User: What surface of the target does the binder cover? The target is a Bacillaceae pyridoxamine 5'-phosphate oxidase N-terminal domain-containing protein, and the binder is a nanobody.

Target: MANRVETYLIPALFEALQEDRLVTIATIDGESGNPAIHAISWIRALDEKLLRIAVHSRSRMVENLKHNPAVAIHLLANESAYSISGIGRILTERAADVSVQTAIIEIHVTEIRDVMFYGSKITSEPKHEKTYDEQAAKNLDRQVLEALRKGG

Starting nanobody: QVQLVESGGGSVQAGGSLRLSCAASGSISSSDSMGWYRQAPGKQRELVAAILFFDIKNYADFVKGRFTISRDNAKNTVYLQMNSLKPEDTAVYYCKATLLKRGGRPEKYDYWGQGTQVTVSS

Predicted starting complex, target first:
Amino acid sequence: MANRVETYLIPALFEALQEDRLVTIATIDGESGNPAIHAISWIRALDEKLLRIAVHSRSRMVENLKHNPAVAIHLLANESAYSISGIGRILTERAADVSVQTAIIEIHVTEIRDVMFYGSKITSEPKHEKTYDEQAAKNLDRQVLEALRKGG
Amino acid sequence: QVQLVESGGGSVQAGGSLRLSCAASGSISSSDSMGWYRQAPGKQRELVAAILFFDIKNYADFVKGRFTISRDNAKNTVYLQMNSLKPEDTAVYYCKATLLKRGGRPEKYDYWGQGTQVTVSS
């Protein structure tokens, strides 16, 4: 029987996070205490317990993490849905050498849970594409990936 | 529905400067991208510089700080200031706009100008 709860990124999820991928991230609003949902695609797994994400420096996620470092990532991969719980730490609010003001956040994984309802599986994942100049998009993604790798 | 007209091309000696302009006729918002590509004979068309959403400026590596892209929203015009020109910069320069038009199904549209020749002699 496969474990539905782990404390590390299983191989399928680690591999899924070796490319940009649309994920949903939940943070806690420091003023209201309510969950806040964000969609991002600049994400990489560095090892089985370490993720990094990039967001715009003015994203509400940055302020939320200053008050409460708890995060949850919802990832559709491996024909299932996963909740990845972790602790977020802001490495920088303004990465060098990126054309857009970009914060880099490091997430230490504490729990991974397969949250798909029994008797169901995911048959296709959402796709996304950039809506601006294609070559400029490739340049920006390259800049962001470098920032994720070096931590700033 | 969008037409792009380049101007400002011409001949200049190496080390010189030129300022390209691209006037758009039609509806372009400040959130749409505009920019410049170039194509030398026998080569593929390549990005030079673009202005994106939030006025983000993105430059090709070969620019190395020599070119500056800017936009005048009141005139619906994008500019490319080209300084320290080299013979390698000789090409036809094309204005490009990329718009996302929303309706029942959002679609991305690319529009190209006719091009303006830039020639840099040694």

Advisor: It covers the target's loop from Lys130 to Asp133, the following helix from Glu134 to Gln143, and another loop carrying Ser99 and Val100. Numbering is sequential along each chain, without an antibody scheme. Every structure and binding effect here is a model's prediction, with no assay behind it.

In the starting binder, Ser33 of CDR1 hydrogen-bonds to the target's Asp133 backbone. CDR2 rests against Ser99, Val100, Tyr132 and the helix, while CDR3 meets Thr131 through Asp133. Framework residues Tyr37, Leu47 and Asp61 reach Asp133 and the helix. Each replacement below is in the binder and is judged against the working design, the best so far.

User: What does p.Phe53Tyr/p.Tyr59Met/p.Lys96Arg do?

Advisor: It is predicted to be very harmful, leaving no reliable pose. In CDR2, Phe53 normally lies against the target's Tyr132 and Tyr59 grazes Asn139, while CDR3's Lys96 forms a salt bridge with Asp133. Arginine keeps the charge but may fit poorly, though any of the replacements could be responsible.

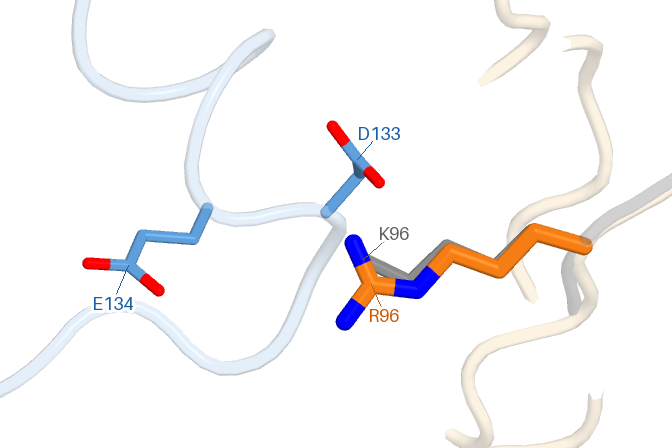
p.Lys96Arg overlaid on the earlier pose near target Asp133 and Glu134, with the old side chain gray, the new orange and target residues blue. Here and below, any dashes link polar atoms that lie close in one sampled model; a bond that most other predictions lack is treated as absent in the text.

User: And p.Lys96Tyr/p.Thr98His?

Advisor: The predicted harm is large, and the binder cannot be placed with confidence. Tyrosine removes the charge facing the target's Asp133, and histidine puts a ring where CDR3's small Thr98 meets Tyr132. Lost charge or crowding could explain it.

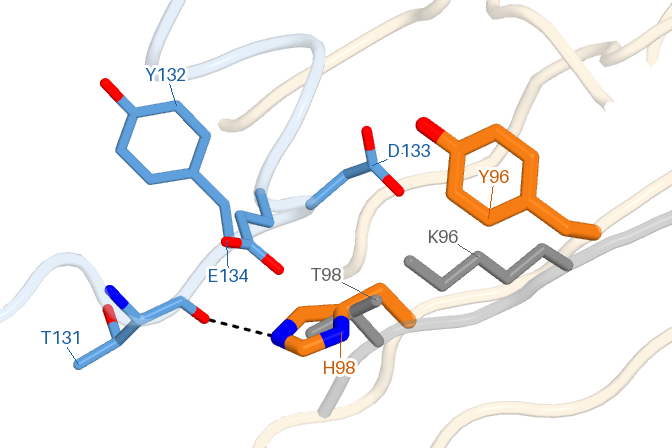
p.Thr98His and p.Lys96Tyr beside target Thr131 through Glu134.

User: How does p.Ala50Val/p.Phe53Arg/p.Leu100Ile fare?

Advisor: This design is predicted to be strongly harmful, with no dependable pose. Valine enlarges CDR2's Ala50, which brushes the target's Ala136. Arginine replaces the ring against Tyr132 with a charge, and isoleucine reshapes the CDR3 contact with Thr131. Their effects cannot be separated.

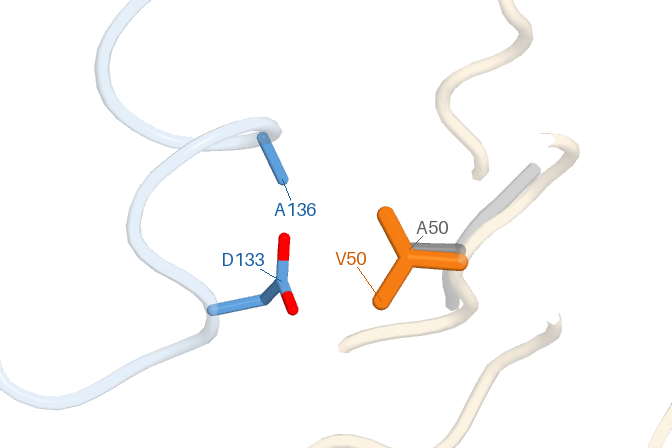
p.Ala50Val near target Asp133 and Ala136.

User: What about p.Ser33Gly/p.Asn58Gly?

Advisor: Severe harm is predicted, and the pose becomes uncertain. Ser33 ordinarily bonds to the target's Asp133 backbone, while CDR2's Asn58 touches Ala136 and hydrogen-bonds to Asn139. Glycine has no side chain to offer and may also loosen the loops.

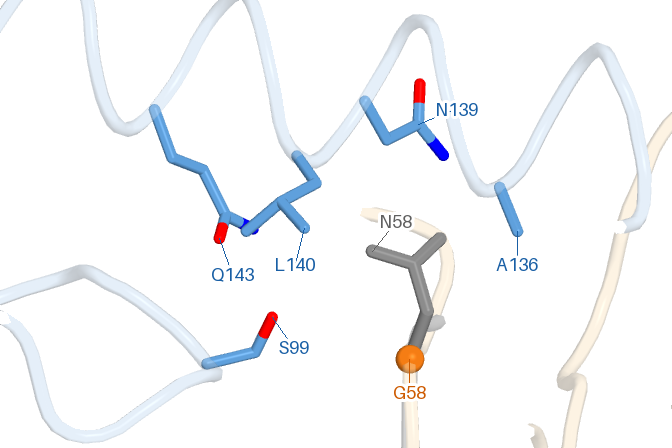
p.Asn58Gly near target Ser99, Ala136, Asn139 and Leu140.

User: What comes of p.Asn58Leu/p.Thr98Val?

Advisor: The pair is predicted to be helpful and becomes the working design. Leu58 gives up the hydrogen bond but lies against the target's Ala136, Asn139 and Leu140. Val98 keeps Tyr132 and adds Asp133, against which the binder's Lys96 now also packs. Both replacements exchange a polar group for similarly sized hydrocarbon, which probably suits these nonpolar surfaces, though neither earns the credit alone.

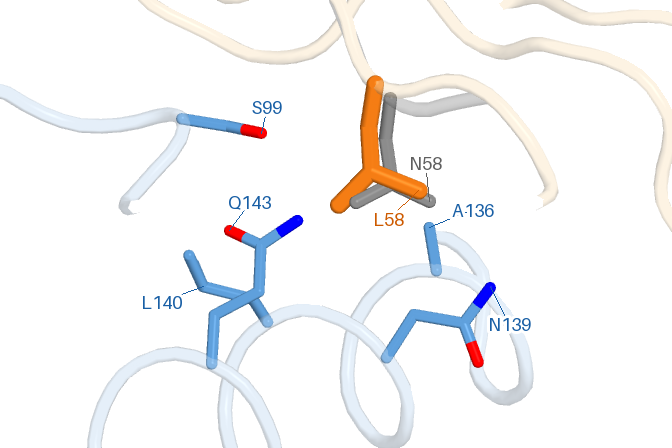
p.Asn58Leu near target Ser99, Ala136, Asn139 and Leu140.

User: And p.Asp55Gly/p.Leu100Val/p.Glu107Lys?

Advisor: It is predicted to be harmless, with no real gain, so the working design stays. The binder's Val100 meets the target's Thr131 as leucine does. Positions 55 in CDR2 and 107 in CDR3 have no lasting contact before or after.

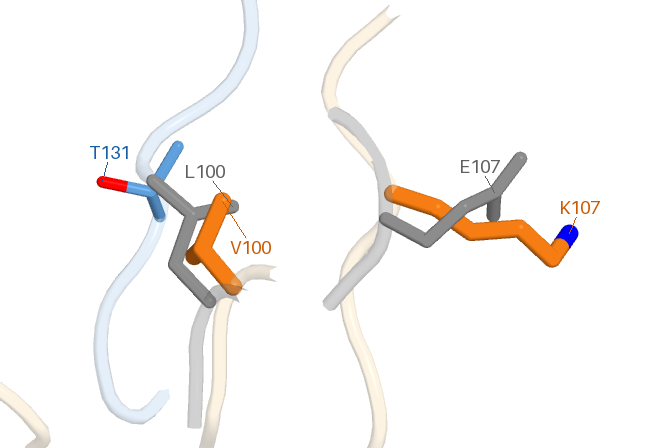
p.Leu100Val and p.Glu107Lys with target Thr131.

User: What happens with p.Ser33Leu/p.Leu52Met/p.Phe53Val?

Advisor: These replacements are predicted to be very harmful, and no trustworthy pose emerges. Leucine cannot make Ser33's side-chain hydrogen bond. CDR2's Leu52, normally against the target's Tyr132 and Ala136, becomes more flexible, and Phe53 loses its ring. The fit around Tyr132 may suffer from several sides.

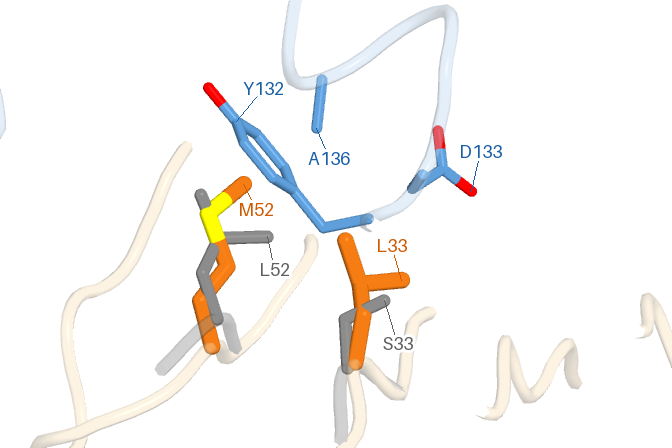
p.Leu52Met and p.Ser33Leu overlaid on the earlier pose near target Tyr132, Asp133 and Ala136.

User: How about p.Ser33Val/p.Ala50Phe?

Advisor: The prediction is strongly harmful. Val33 trades the bond to the target's Asp133 backbone for contact with Tyr132, and Phe50 presses on Asp133 where alanine only skims Ala136. In CDR3, Val98 loses Asp133, and Leu100 and Lys108 both lose Thr131. The added bulk seems to push that loop away from the target.

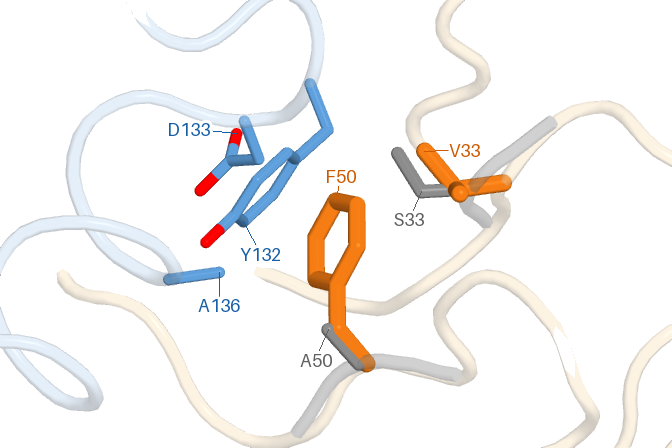
p.Ser33Val and p.Ala50Phe near target Tyr132, Asp133 and Ala136.

User: What does p.Ile56Val/p.Lys96Thr/p.Lys108Gln do?

Advisor: It is predicted to do great harm, with no clear pose. Valine shortens CDR2's contact residue for the target's Ser99 and Val100. The other replacements remove the lysines facing Asp133 and Thr131. Losing the salt bridge is a plausible cause, but it is not isolated.

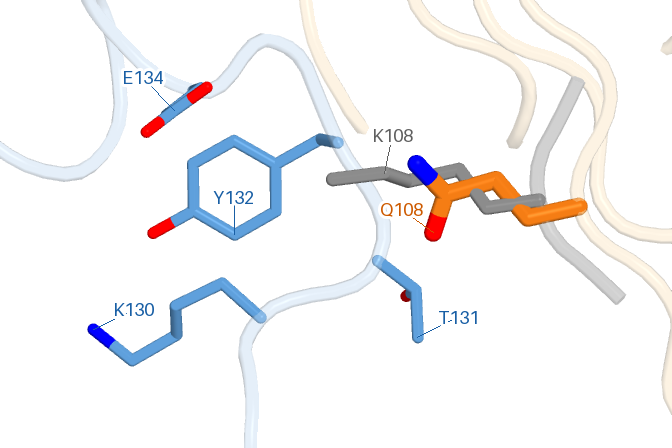
p.Lys108Gln beside target Lys130, Thr131, Tyr132 and Glu134.

User: And p.Ile56Val/p.Leu99Ile/p.Glu107Lys?

Advisor: This combination is predicted to be helpful and is carried forward as the working design. Val56 keeps isoleucine's contacts with the target's Ser99 and Val100, while CDR3 positions 99 and 107 still make no steady contact. The contacts do not explain the gain. Valine is evidently tolerated at 56, which points to the lysine replacements as the previous design's problem.

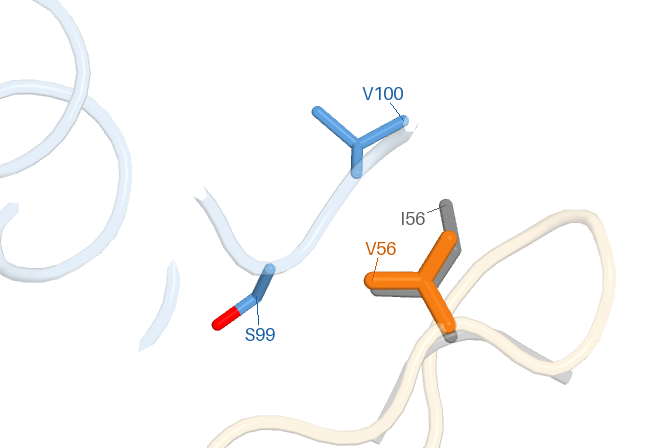
p.Ile56Val beside target Ser99 and Val100.

User: What about p.Leu100Val/p.Gly104Arg/p.Pro106Ile?

Advisor: The predictions call this CDR3 set helpful, making it the working design. The binder's Val100 stays against the target's Thr131, Ile106 newly brushes it, and position 104 remains without a stable partner. So small a contact change explains little. Replacing glycine and proline might alter the loop's preferred shape.

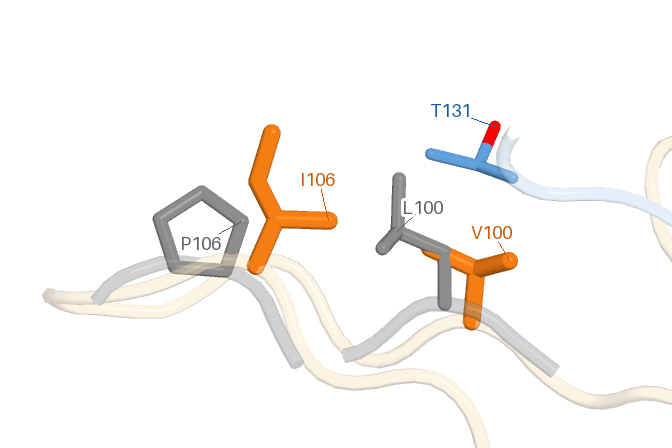
p.Leu100Val and p.Pro106Ile near target Thr131.

User: How does p.Leu52Thr/p.Phe53Ile/p.Lys96Gly fare?

Advisor: It is predicted to be severely harmful, and its pose is unresolved. In the working design, Leu52 and Phe53 both meet the target's Tyr132, and Phe53 now also reaches the target's Val100. Smaller side chains probably cover this patch less well, and glycine cannot pair with Asp133.

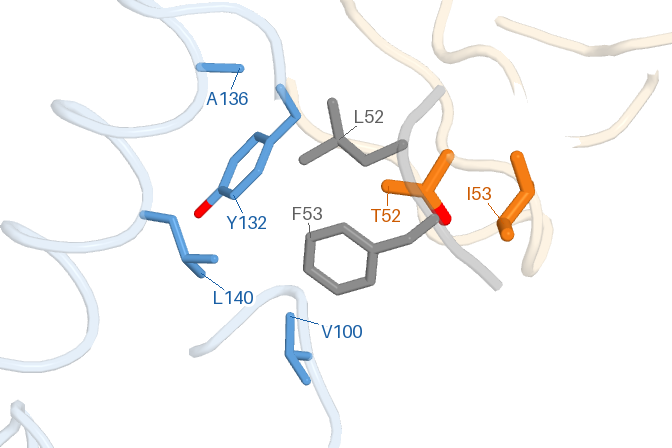
p.Leu52Thr and p.Phe53Ile overlaid on the earlier pose near target Val100, Tyr132, Ala136 and Leu140.

User: And p.Ser33Gly/p.Phe53Ala/p.Lys108Tyr?

Advisor: Large harm is predicted, without a credible pose. Ser33 now only grazes the target's Tyr132 and Asp133, so the other replacements may matter more. Alanine removes Phe53's ring, and tyrosine replaces a lysine that lies along Thr131 and now hydrogen-bonds to the Tyr132 backbone.

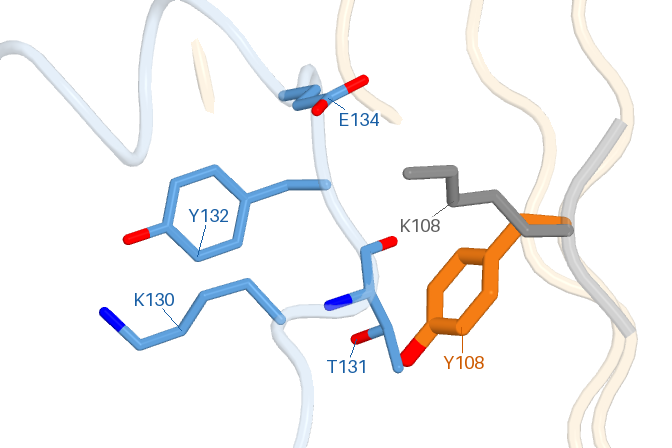
p.Lys108Tyr overlaid on the earlier pose near target Lys130, Thr131, Tyr132 and Glu134.

User: What comes of p.Leu52Phe/p.Leu58Trp/p.Lys96Arg?

Advisor: The design is predicted to be very harmful and has no convincing placement. Leu52 already sits against the target's Tyr132 and Ala136, and Leu58 against Ser99, Ala136, Asn139 and Leu140, so rings may overfill these spaces. Arginine facing Asp133 is again a suspect, and again not the only one.

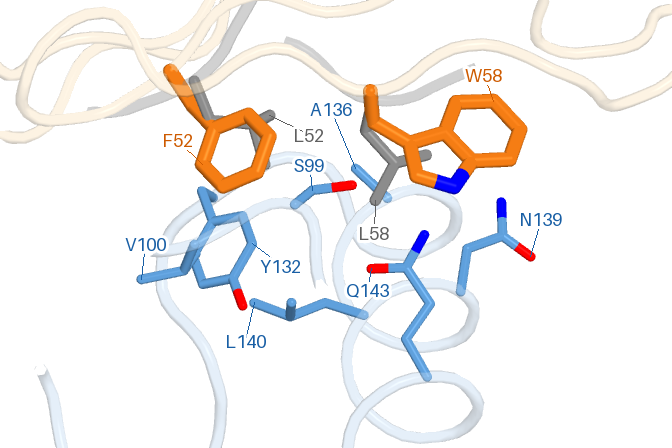
p.Leu58Trp and p.Leu52Phe near target Ser99, Val100, Tyr132, Ala136, Asn139 and Leu140.

User: What happens with p.Phe53Asn/p.Leu58His/p.Lys108Leu?

Advisor: It is predicted to be strongly harmful. Asn53 keeps the target's Tyr132 and hydrogen-bonds to Thr131, but loses the target's Val100. His58 retains leucine's partners and adds a bond to Ser99. Leu108 keeps Thr131 but cannot bond to the Tyr132 backbone. The binder's Val56, Val98 and Val100 lose Ser99, Tyr132 and Thr131, respectively. The new hydrogen bonds apparently fail to repay the lost packing.

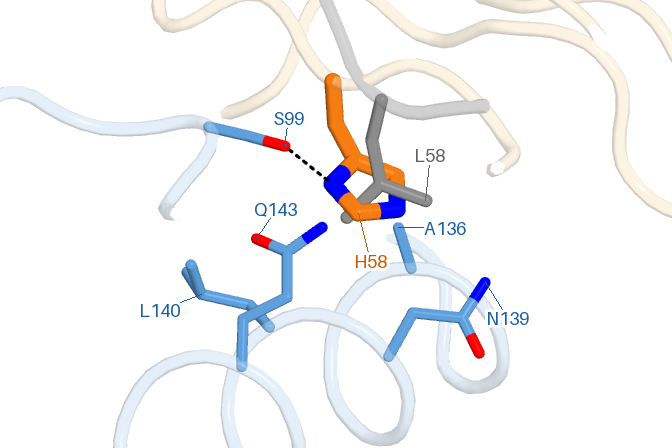
p.Leu58His near target Ser99, Ala136, Asn139 and Leu140.

User: How about p.Lys57Tyr/p.Leu58Asn?

Advisor: This pair is predicted to be harmful. In CDR2, Tyr57 bonds through its backbone to the target's Ser99, which lysine only brushes. Asn58 hydrogen-bonds to Ser99 and Asn139 and keeps Ala136, but loses Leu140. Together with the earlier gain, this suggests that position 58 prefers leucine, although it never changes alone.

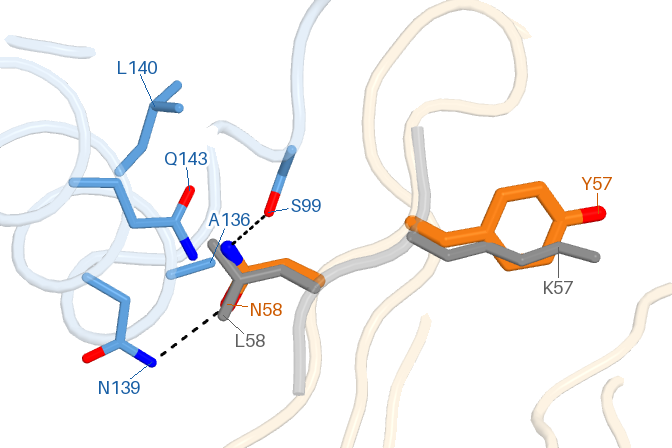
p.Leu58Asn and p.Lys57Tyr near target Ser99, Ala136, Asn139 and Leu140.

User: And p.Phe53Leu/p.Val98Asn/p.Lys108Trp?

Advisor: The predicted effect is severely harmful, with the pose left in doubt. Leucine lacks Phe53's flat ring, asparagine puts a polar amide against the target's Tyr132 and Asp133, and tryptophan replaces the flexible lysine along Thr131. All could disturb the hold on Tyr132.

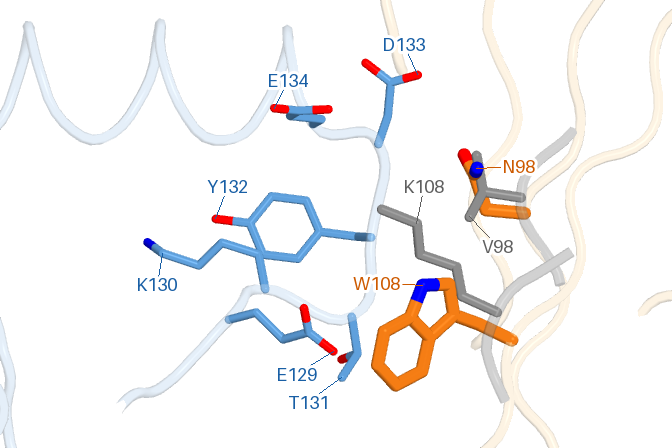
p.Lys108Trp and p.Val98Asn beside target Glu129 through Glu134.

User: What does p.Ser31Met/p.Lys57Arg do?

Advisor: It is predicted to be harmless but no better, and is not kept. Position 31 in CDR1 makes no consistent contact either way, and Arg57 keeps lysine's charge and faint touch on the target's Ser99.

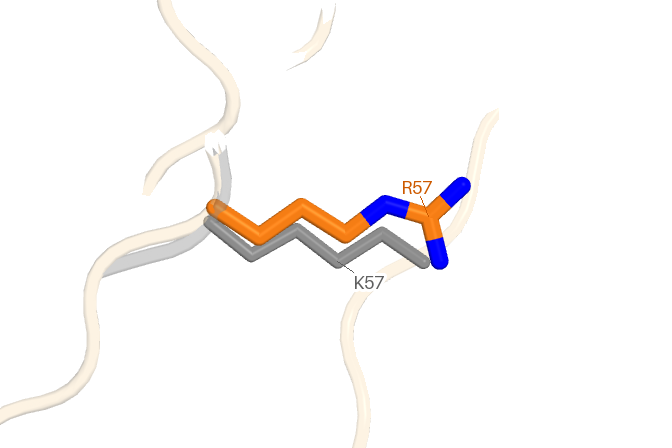
p.Lys57Arg, with no target residue close enough to be drawn.

User: Which design is best overall, and what does this target want?

Advisor: The best carries p.Ile56Val/p.Asn58Leu/p.Thr98Val/p.Leu99Ile/p.Leu100Val/p.Gly104Arg/p.Pro106Ile/p.Glu107Lys. It is predicted to be far better than the start, with a confidently modelled interface.

Final nanobody: QVQLVESGGGSVQAGGSLRLSCAASGSISSSDSMGWYRQAPGKQRELVAAILFFDVKLYADFVKGRFTISRDNAKNTVYLQMNSLKPEDTAVYYCKAVIVKRGRRIKKYDYWGQGTQVTVSS

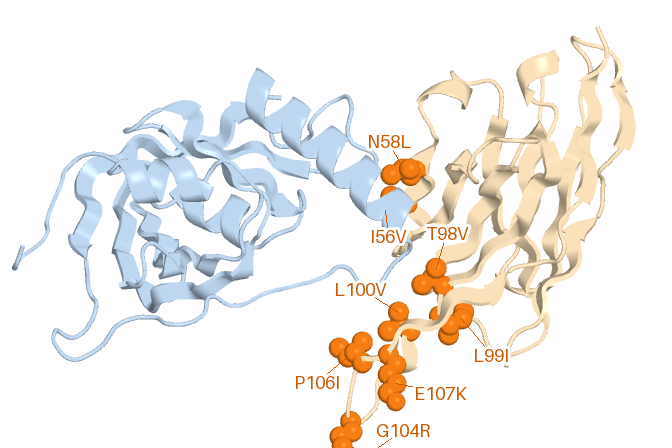
The whole final complex, with the target pale blue, the binder pale orange and side chains that differ from the start as orange spheres.

The predictions favor close nonpolar packing around the target's Tyr132, supplied by the binder's Leu52, Phe53 and Val98. They favor leucine at 58 against Ala136 and Leu140, and compact hydrophobic side chains at 56, facing the target's Ser99 and Val100, and at 100, facing Thr131.

Lys96 supplies the positive charge for Asp133, and Lys108 lies along Thr131 and bonds to the Tyr132 backbone. Framework Tyr37 hydrogen-bonds to Asp133, and Leu47 covers Gln135 and Ala136, though neither is varied here.

Every design replacing Leu52, Phe53, Lys96 or Lys108 is predicted to be much worse, always alongside other changes, so keeping them is the cautious choice. The predictions also argue against added bulk at 33 and 50, large rings at 52 and 58, and trading nonpolar packing for extra hydrogen bonds. They leave the most freedom at positions with little or no target contact, such as 31, 55, 99, 104, 106 and 107.